User: The target is a DUF4129 domain-containing protein from Thiothrix, possibly just one domain: MTPRREREALEHQLYRRFCAALAKRGVLREPGDAPGVFAAQAAEALPAVAGVIREFTQVYEGICYAPSADGQQATRRLKALLGKLR

The starting minibinder is: MREEAVRELREILEELEREARENPDPDIRELYEDFRDNYEEMVHAVREDPEELRDLREYFRLLFNKQYKDNPTVRRIIEKILRALS

Folding the sequences together gives this model.
Amino acid sequence: MTPRREREALEHQLYRRFCAALAKRGVLREPGDAPGVFAAQAAEALPAVAGVIREFTQVYEGICYAPSADGQQATRRLKALLGKLR
Amino acid sequence: MREEAVRELREILEELEREARENPDPDIRELYEDFRDNYEEMVHAVREDPEELRDLREYFRLLFNKQYKDNPTVRRIIEKILRALS
């Protein structure tokens, strides 16, 4: 099974772009923060997009911890949610 | 300054807009929206930020391999994107 590298790399890239989008809105992730911890902080700071922040993080964590057969759909959802923050 | 690459990015955007209008393939629509949403970052990276340029090249390579590898129209357009970002 070789696709694990590609899935992790793409979702990691998307997460970095998610963090950068939140940084432009004034919310910075601290080194070492788990994605769920950061999502809670960011959702409190940015209530208008809290749902987008939480869903992005939940989908991302699902890819990282329980890779499913439908990784393409999950990645497409991450892209859509990131677009709502940009 | 890489103004030739900036012109290539503009041409790709126009090609994708045309394809998304004329081609009912949902993959094309998806790629157009993704390219459009990243367009200003790509122009900035081409001009001023080689680390972001490298990240954007890797993003589109991973995106193709993860989501569009069986779509020859998308393959052709992503090859143009990768050349413009090289």

Where do they meet?

Model: On a largely helical, positively charged target face. Binder helix 2 offers acidic residues to the target's Arg17, Lys24 and Arg76, while helix 3 covers the target's Leu10. All structures and outcomes here are computed, with no assay behind them. Substituted residues always belong to the binder, and the partners they touch to the target.

User: What about leucine in place of Asp34 and methionine in place of Leu56? The originals only graze Lys79 and Arg17, respectively.

Model: This candidate is expected to be a weaker binder, with no reliable placement on the target. Removing an acid near Lys79 may contribute.

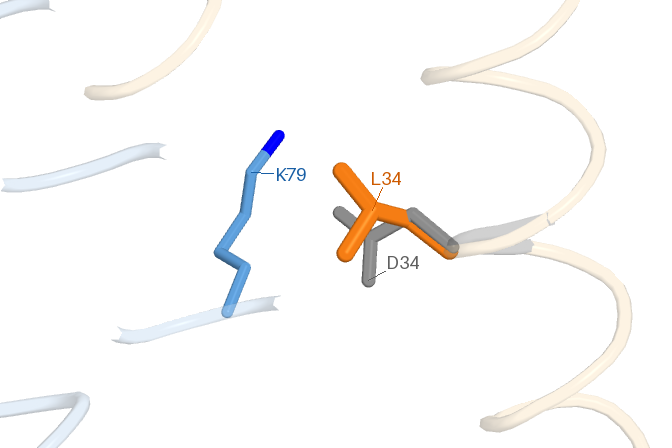
Leucine in place of Asp34 near Lys79, overlaid on the parent's pose, with old side chains gray, new ones orange and target residues blue. In every panel, a dashed line is a polar contact in that particular model; some don't hold up in repeat predictions, and the text doesn't count them.

User: Glu41 forms salt bridges with Arg17 and Lys24; Lys66 contacts Leu10, Gly71 and Gln72. Suppose lysine goes in place of Glu41 and arginine in place of Lys66?

Model: That gives a predicted loss and an uncertain pose. Lysine at 41 would plausibly repel the former partners.

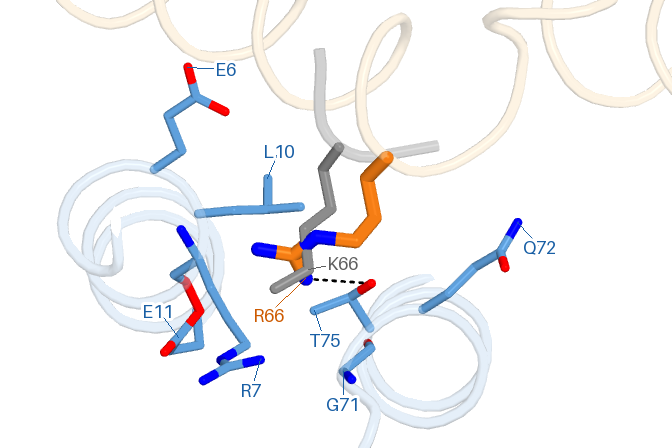
Arginine in place of Lys66, with the target's Leu10, Gly71 and Gln72.

User: And tyrosine in place of both Glu30, which pairs with Arg76, and Glu41?

Model: A weaker binder is expected, without a dependable pose. Neutral rings cannot replace those salt bridges, which may be why.

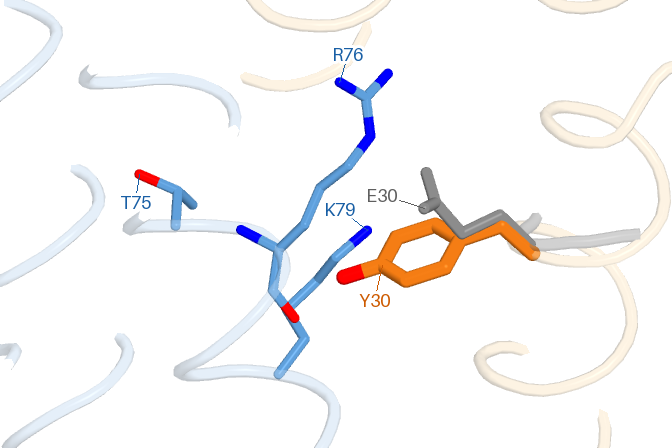
Tyrosine in place of Glu30, overlaid on the parent's pose near Arg76.

User: What of asparagine in place of Asp34, isoleucine in place of Glu41 and arginine in place of Glu58, which brushes Gln13?

Model: Another predicted loss, with placement unresolved. Each substitution makes the binder less negative, probably unhelpful against this basic face.

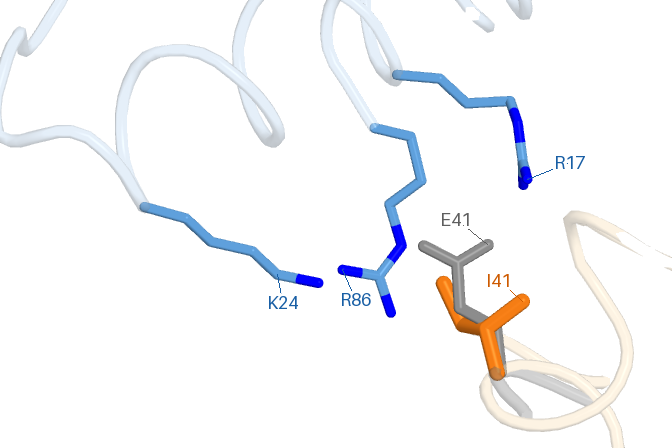
Isoleucine in place of Glu41, overlaid on the parent's pose near Arg17 and Lys24.

User: Asp55 has a backbone hydrogen bond with Gln13. How about serine in place of Glu30 and of Asp55, plus isoleucine in place of Leu56?

Model: The candidate is expected to bind more weakly, and no clear pose emerges. Giving up Glu30's pairing with Arg76 is one possible cause.

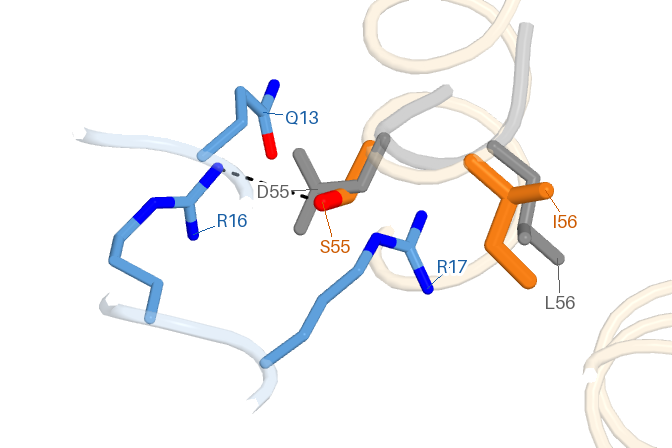
Serine in place of Asp55 and isoleucine in place of Leu56, with Gln13, Arg16 and Arg17.

User: Leu62 and Lys66 both rest on Leu10. What happens with phenylalanine in place of Leu62 and methionine in place of Lys66?

Model: Predicted binding is about level, but the pose changes. Phe62 lies against Arg17, Ala21 and Leu82, and Met66 against Ala21 and Lys24, apparently an alternative patch for hydrophobic groups. The parent sequence stays.

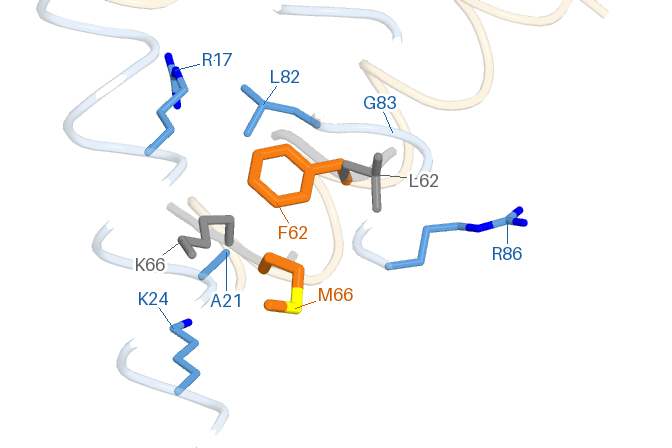
Phenylalanine in place of Leu62 and methionine in place of Lys66 near Arg17, Ala21 and Lys24, with the parent overlaid on the candidate's pose.

User: Gln67 hydrogen-bonds with Gln72, Arg76 and Lys79. What about valine in place of Gln67 and of Glu30, with leucine in place of Glu58?

Model: The result is a predicted loss, with no trustworthy pose. Hydrocarbon side chains cannot make hydrogen bonds or salt bridges, a likely handicap here.

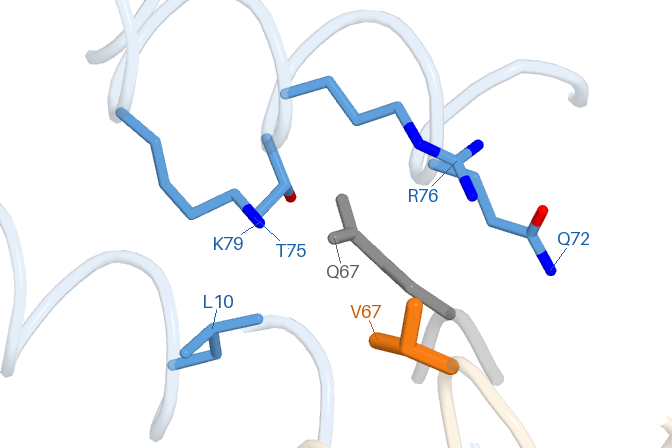
Valine in place of Gln67, overlaid on the parent's pose near Gln72, Arg76 and Lys79.

User: And histidine in place of Glu58, with phenylalanine in place of Leu63, which leans on Lys79?

Model: This is expected to be a weaker binder, again without firm placement. The contacts offer no clear explanation.

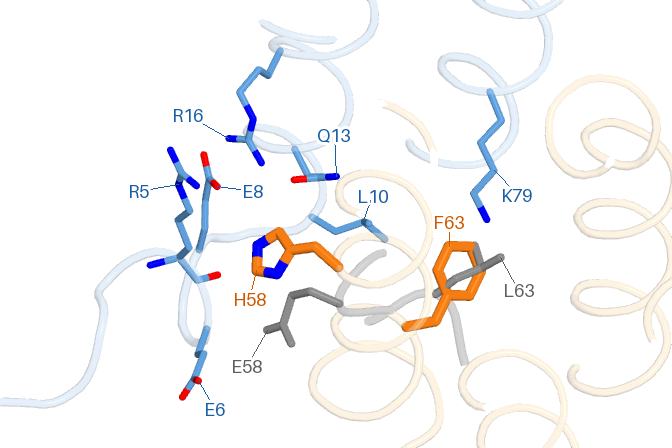
Histidine in place of Glu58 and phenylalanine in place of Leu63, with Leu10, Gln13 and Lys79.

User: What about arginine in place of Phe64, which has no lasting target contact, and tyrosine in place of Lys66, beside Leu10, Gly71 and Gln72?

Model: That brings a large predicted gain, and this candidate becomes the parent sequence. Tyr66 packs against Glu6, Arg7, Leu10, Gly71 and Gln72, hydrogen-bonding with Gln72's backbone. Leu63 now reaches Leu10, while Arg64 makes no steady contact. The ring plausibly fills this site better than lysine, though the substitutions are not tested separately.

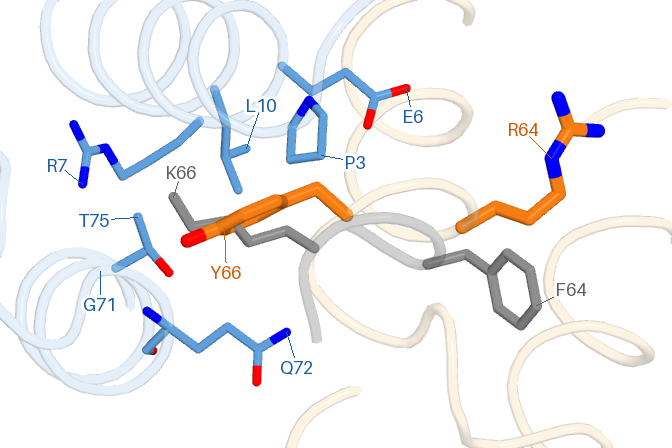
Tyrosine in place of Lys66 and arginine in place of Phe64, with Arg7, Leu10 and Gln72.

User: Neither Glu52 nor Thr73 consistently touches the target. How do lysine in place of Glu52 and arginine in place of Thr73 fare?

Model: The predicted loss is large, and the pose becomes uncertain. Direct contacts do not explain it.

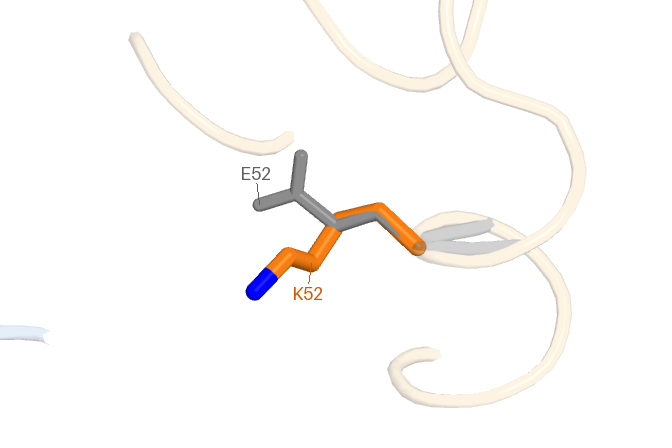
Lysine in place of Glu52, overlaid on the parent's pose, with no target residue close enough to draw.

User: Asn38 hydrogen-bonds to Arg17, and Phe60 has no steady partner. What about aspartate in place of Asn38, lysine in place of Glu52 and tyrosine in place of Phe60?

Model: A stronger binder is expected, so all three enter the parent sequence. Asp38 forms salt bridges with Arg17 and Arg86, while Lys52 and Tyr60 make no lasting contact. Asp55 adds a hydrogen bond to Gln13 and a salt bridge to Arg16, though Tyr66 loses its packing on Glu6, and Asp34 its packing on Lys79. An acid between arginines is a plausible but unisolated cause. Lys52 is evidently tolerable in this combination.

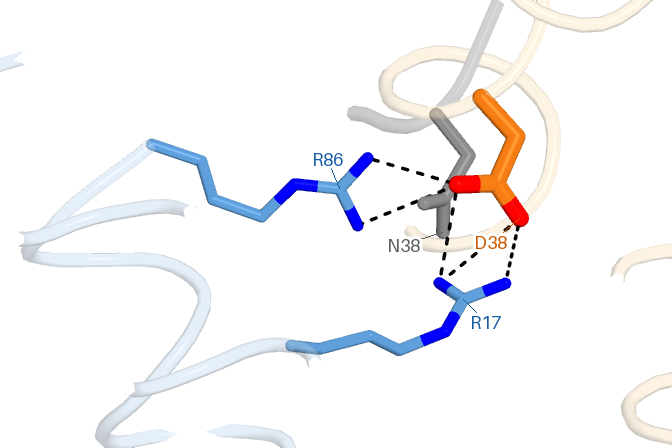
Aspartate in place of Asn38, with Arg17 and Arg86.

User: Tyr59 covers Leu10, Gln13, Leu14 and Arg17. What of glutamate in place of Tyr59 and tryptophan in place of Tyr66?

Model: The candidate is expected to be a much weaker binder. Glu59 pairs with Arg17 and Lys79 but abandons both leucines. Trp66 additionally reaches Pro3 and Thr75, yet lacks tyrosine's bond to Gln72's backbone. The Asp34–Lys79 salt bridge and Asp55's added bond to Gln13 also go. New charge pairs seemingly cannot compensate.

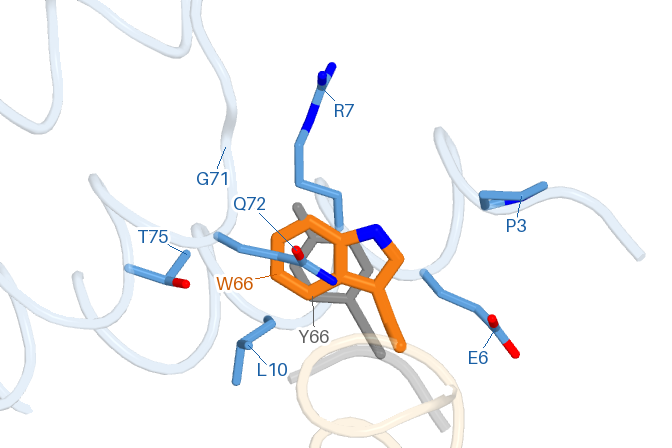
Tryptophan in place of Tyr66, with Pro3, Leu10, Gln72 and Thr75.

User: In the parent, Asp34 pairs with Lys79, Asp37 contacts Arg86 and Leu63 touches Leu10. Suppose alanine goes in place of Asp34, glutamate in place of Asp37 and arginine in place of Leu63?

Model: A large predicted loss follows, with no settled pose. Removing a salt bridge and putting charge against Leu10 could both hurt.

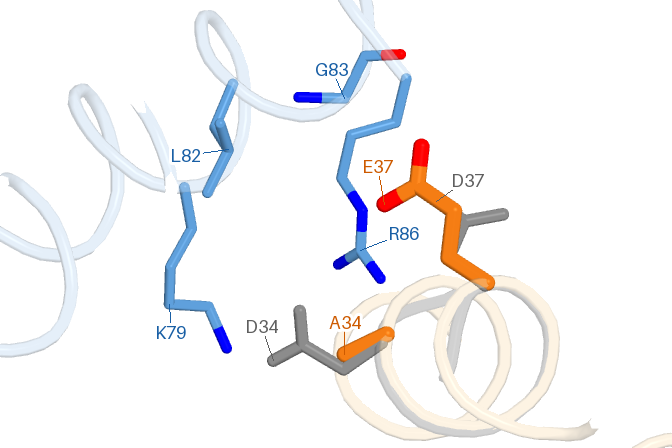
Glutamate in place of Asp37 and alanine in place of Asp34, overlaid on the parent's pose near Lys79 and Arg86.

User: And isoleucine in place of Glu30, Arg76's partner, with asparagine in place of Glu58, still only skimming Gln13?

Model: Expect a far weaker binder with unclear placement. Every candidate replacing Glu30 loses ground, suggesting its salt bridge matters, though it never changes alone.

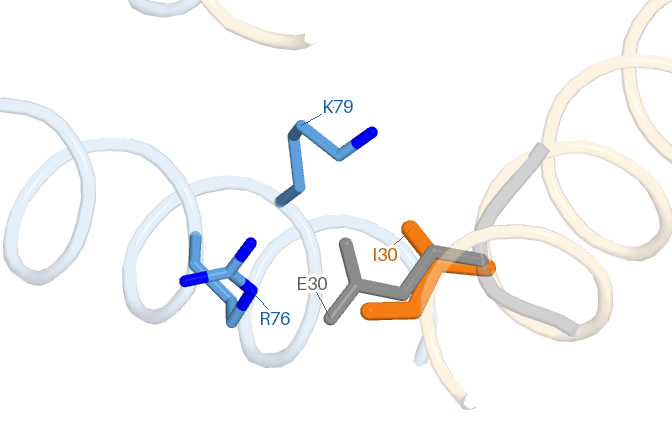
Isoleucine in place of Glu30, overlaid on the parent's pose near Arg76 and Lys79.

User: What about glycine in place of Asp38, between Arg17 and Arg86, and alanine in place of Leu63, on Leu10?

Model: Predicted binding drops sharply, leaving no credible pose. Both truncations remove contacting groups, and glycine may also loosen helix 2.

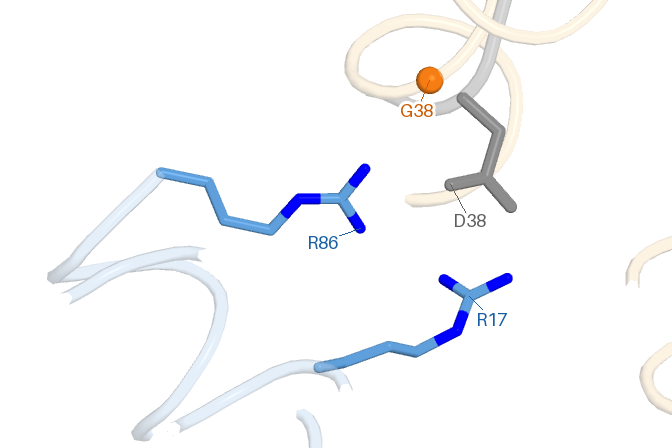
Glycine in place of Asp38, overlaid on the parent's pose near Arg17 and Arg86.

User: Asp55 bonds with Gln13 and Arg16, and Asn65 grazes Glu6. How about phenylalanine in place of Asp55, aspartate in place of Glu58 and serine in place of Asn65?

Model: Predicted binding is essentially unchanged, so the parent sequence stands. Phe55 keeps the backbone bond to Gln13 and lies against Gln13, Arg16 and Arg17. Asp58 hardly touches Gln13, Ser65 hydrogen-bonds to Glu6, and Tyr66 regains Glu6. These contacts may offset the lost salt bridge.

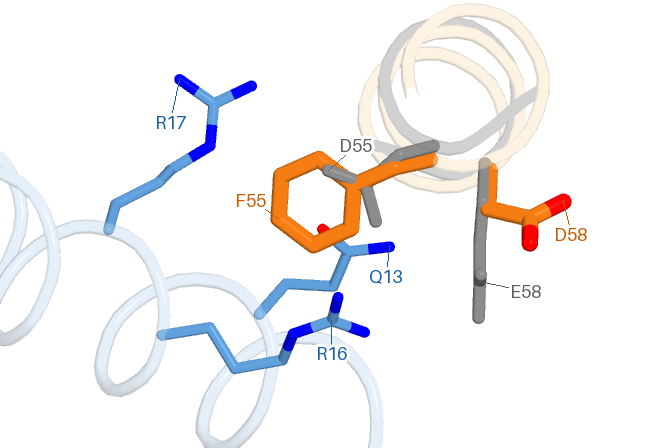
Phenylalanine in place of Asp55 and aspartate in place of Glu58, with Gln13, Arg16 and Arg17.

User: What of arginine in place of Glu41, now only brushing Arg86, serine in place of Asp55 and histidine in place of Asn65?

Model: That is a large predicted loss, with the pose in doubt. Arg41 may repel nearby arginines, and serine offers neither aspartate's charge nor phenylalanine's surface.

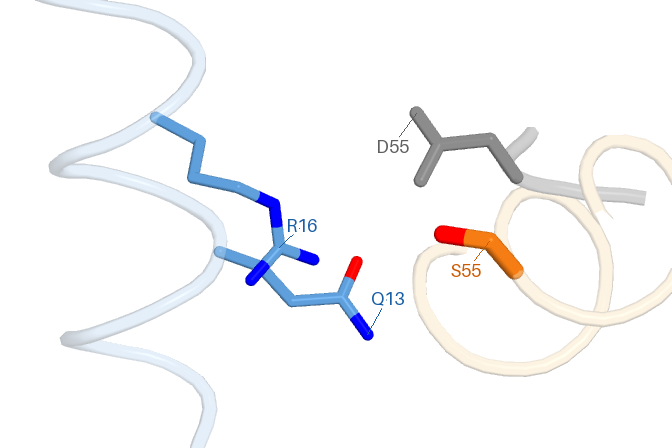
Serine in place of Asp55, with Gln13 and Arg16.

User: Asp27 pairs with Arg76. What about glutamate in place of Asp27, asparagine in place of Asp38 and glycine in place of Tyr66?

Model: A much weaker binder is expected, with no convincing pose. Losing Tyr66's packing and Asp38's charge probably contributes.

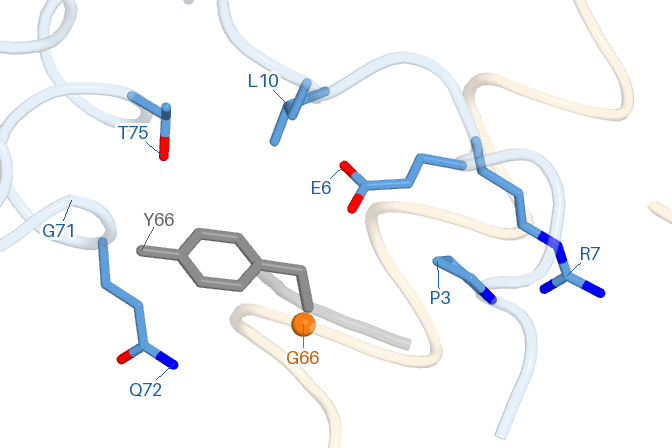
Glycine in place of Tyr66, with Arg7, Leu10 and Gln72.

User: Which design comes out best, and what does this target want?

Model: The best carries Asp38, Lys52, Tyr60, Arg64 and Tyr66. It has a confidently modelled interface and a large predicted gain over the start: MREEAVRELREILEELEREARENPDPDIRELYEDFRDDYEEMVHAVREDPEKLRDLREYYRLLRNYQYKDNPTVRRIIEKILRALS

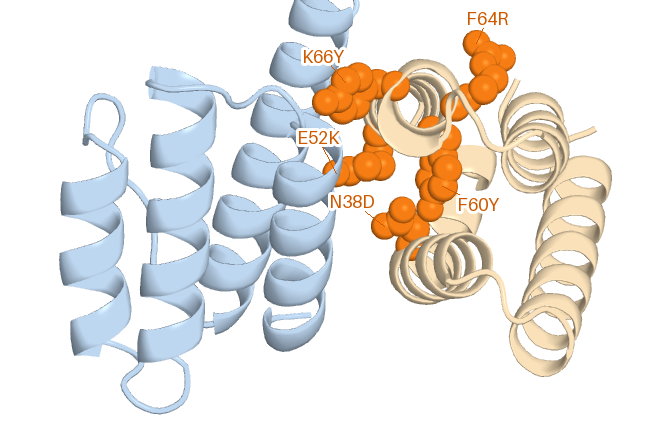
The final complex, with the target pale blue, the binder pale orange and side chains differing from the start as orange spheres.

The predictions favor hydrophobic cover for the target's Leu10 from binder Tyr59, Leu62, Leu63 and Tyr66. Binder Tyr66, Gln67 and Tyr68 supply hydrogen bonds to the target's Gln72, Thr75 and Lys79, respectively. Around this core, the predictions favor binder acids facing target bases: Asp27 and Glu30 at Arg76, Asp34 at Lys79, and Asp38 at Arg17 and Arg86, with Asp37 also touching Arg86. Binder position 55 appears to accept either an acid or an aromatic ring near the target's Arg16.

They disfavor stripping acids from helix 2, adding positive charge at binder position 41, and shrinking or charging the side chains over the target's Leu10. Because substitutions always come in groups, these preferences for individual positions remain inferences.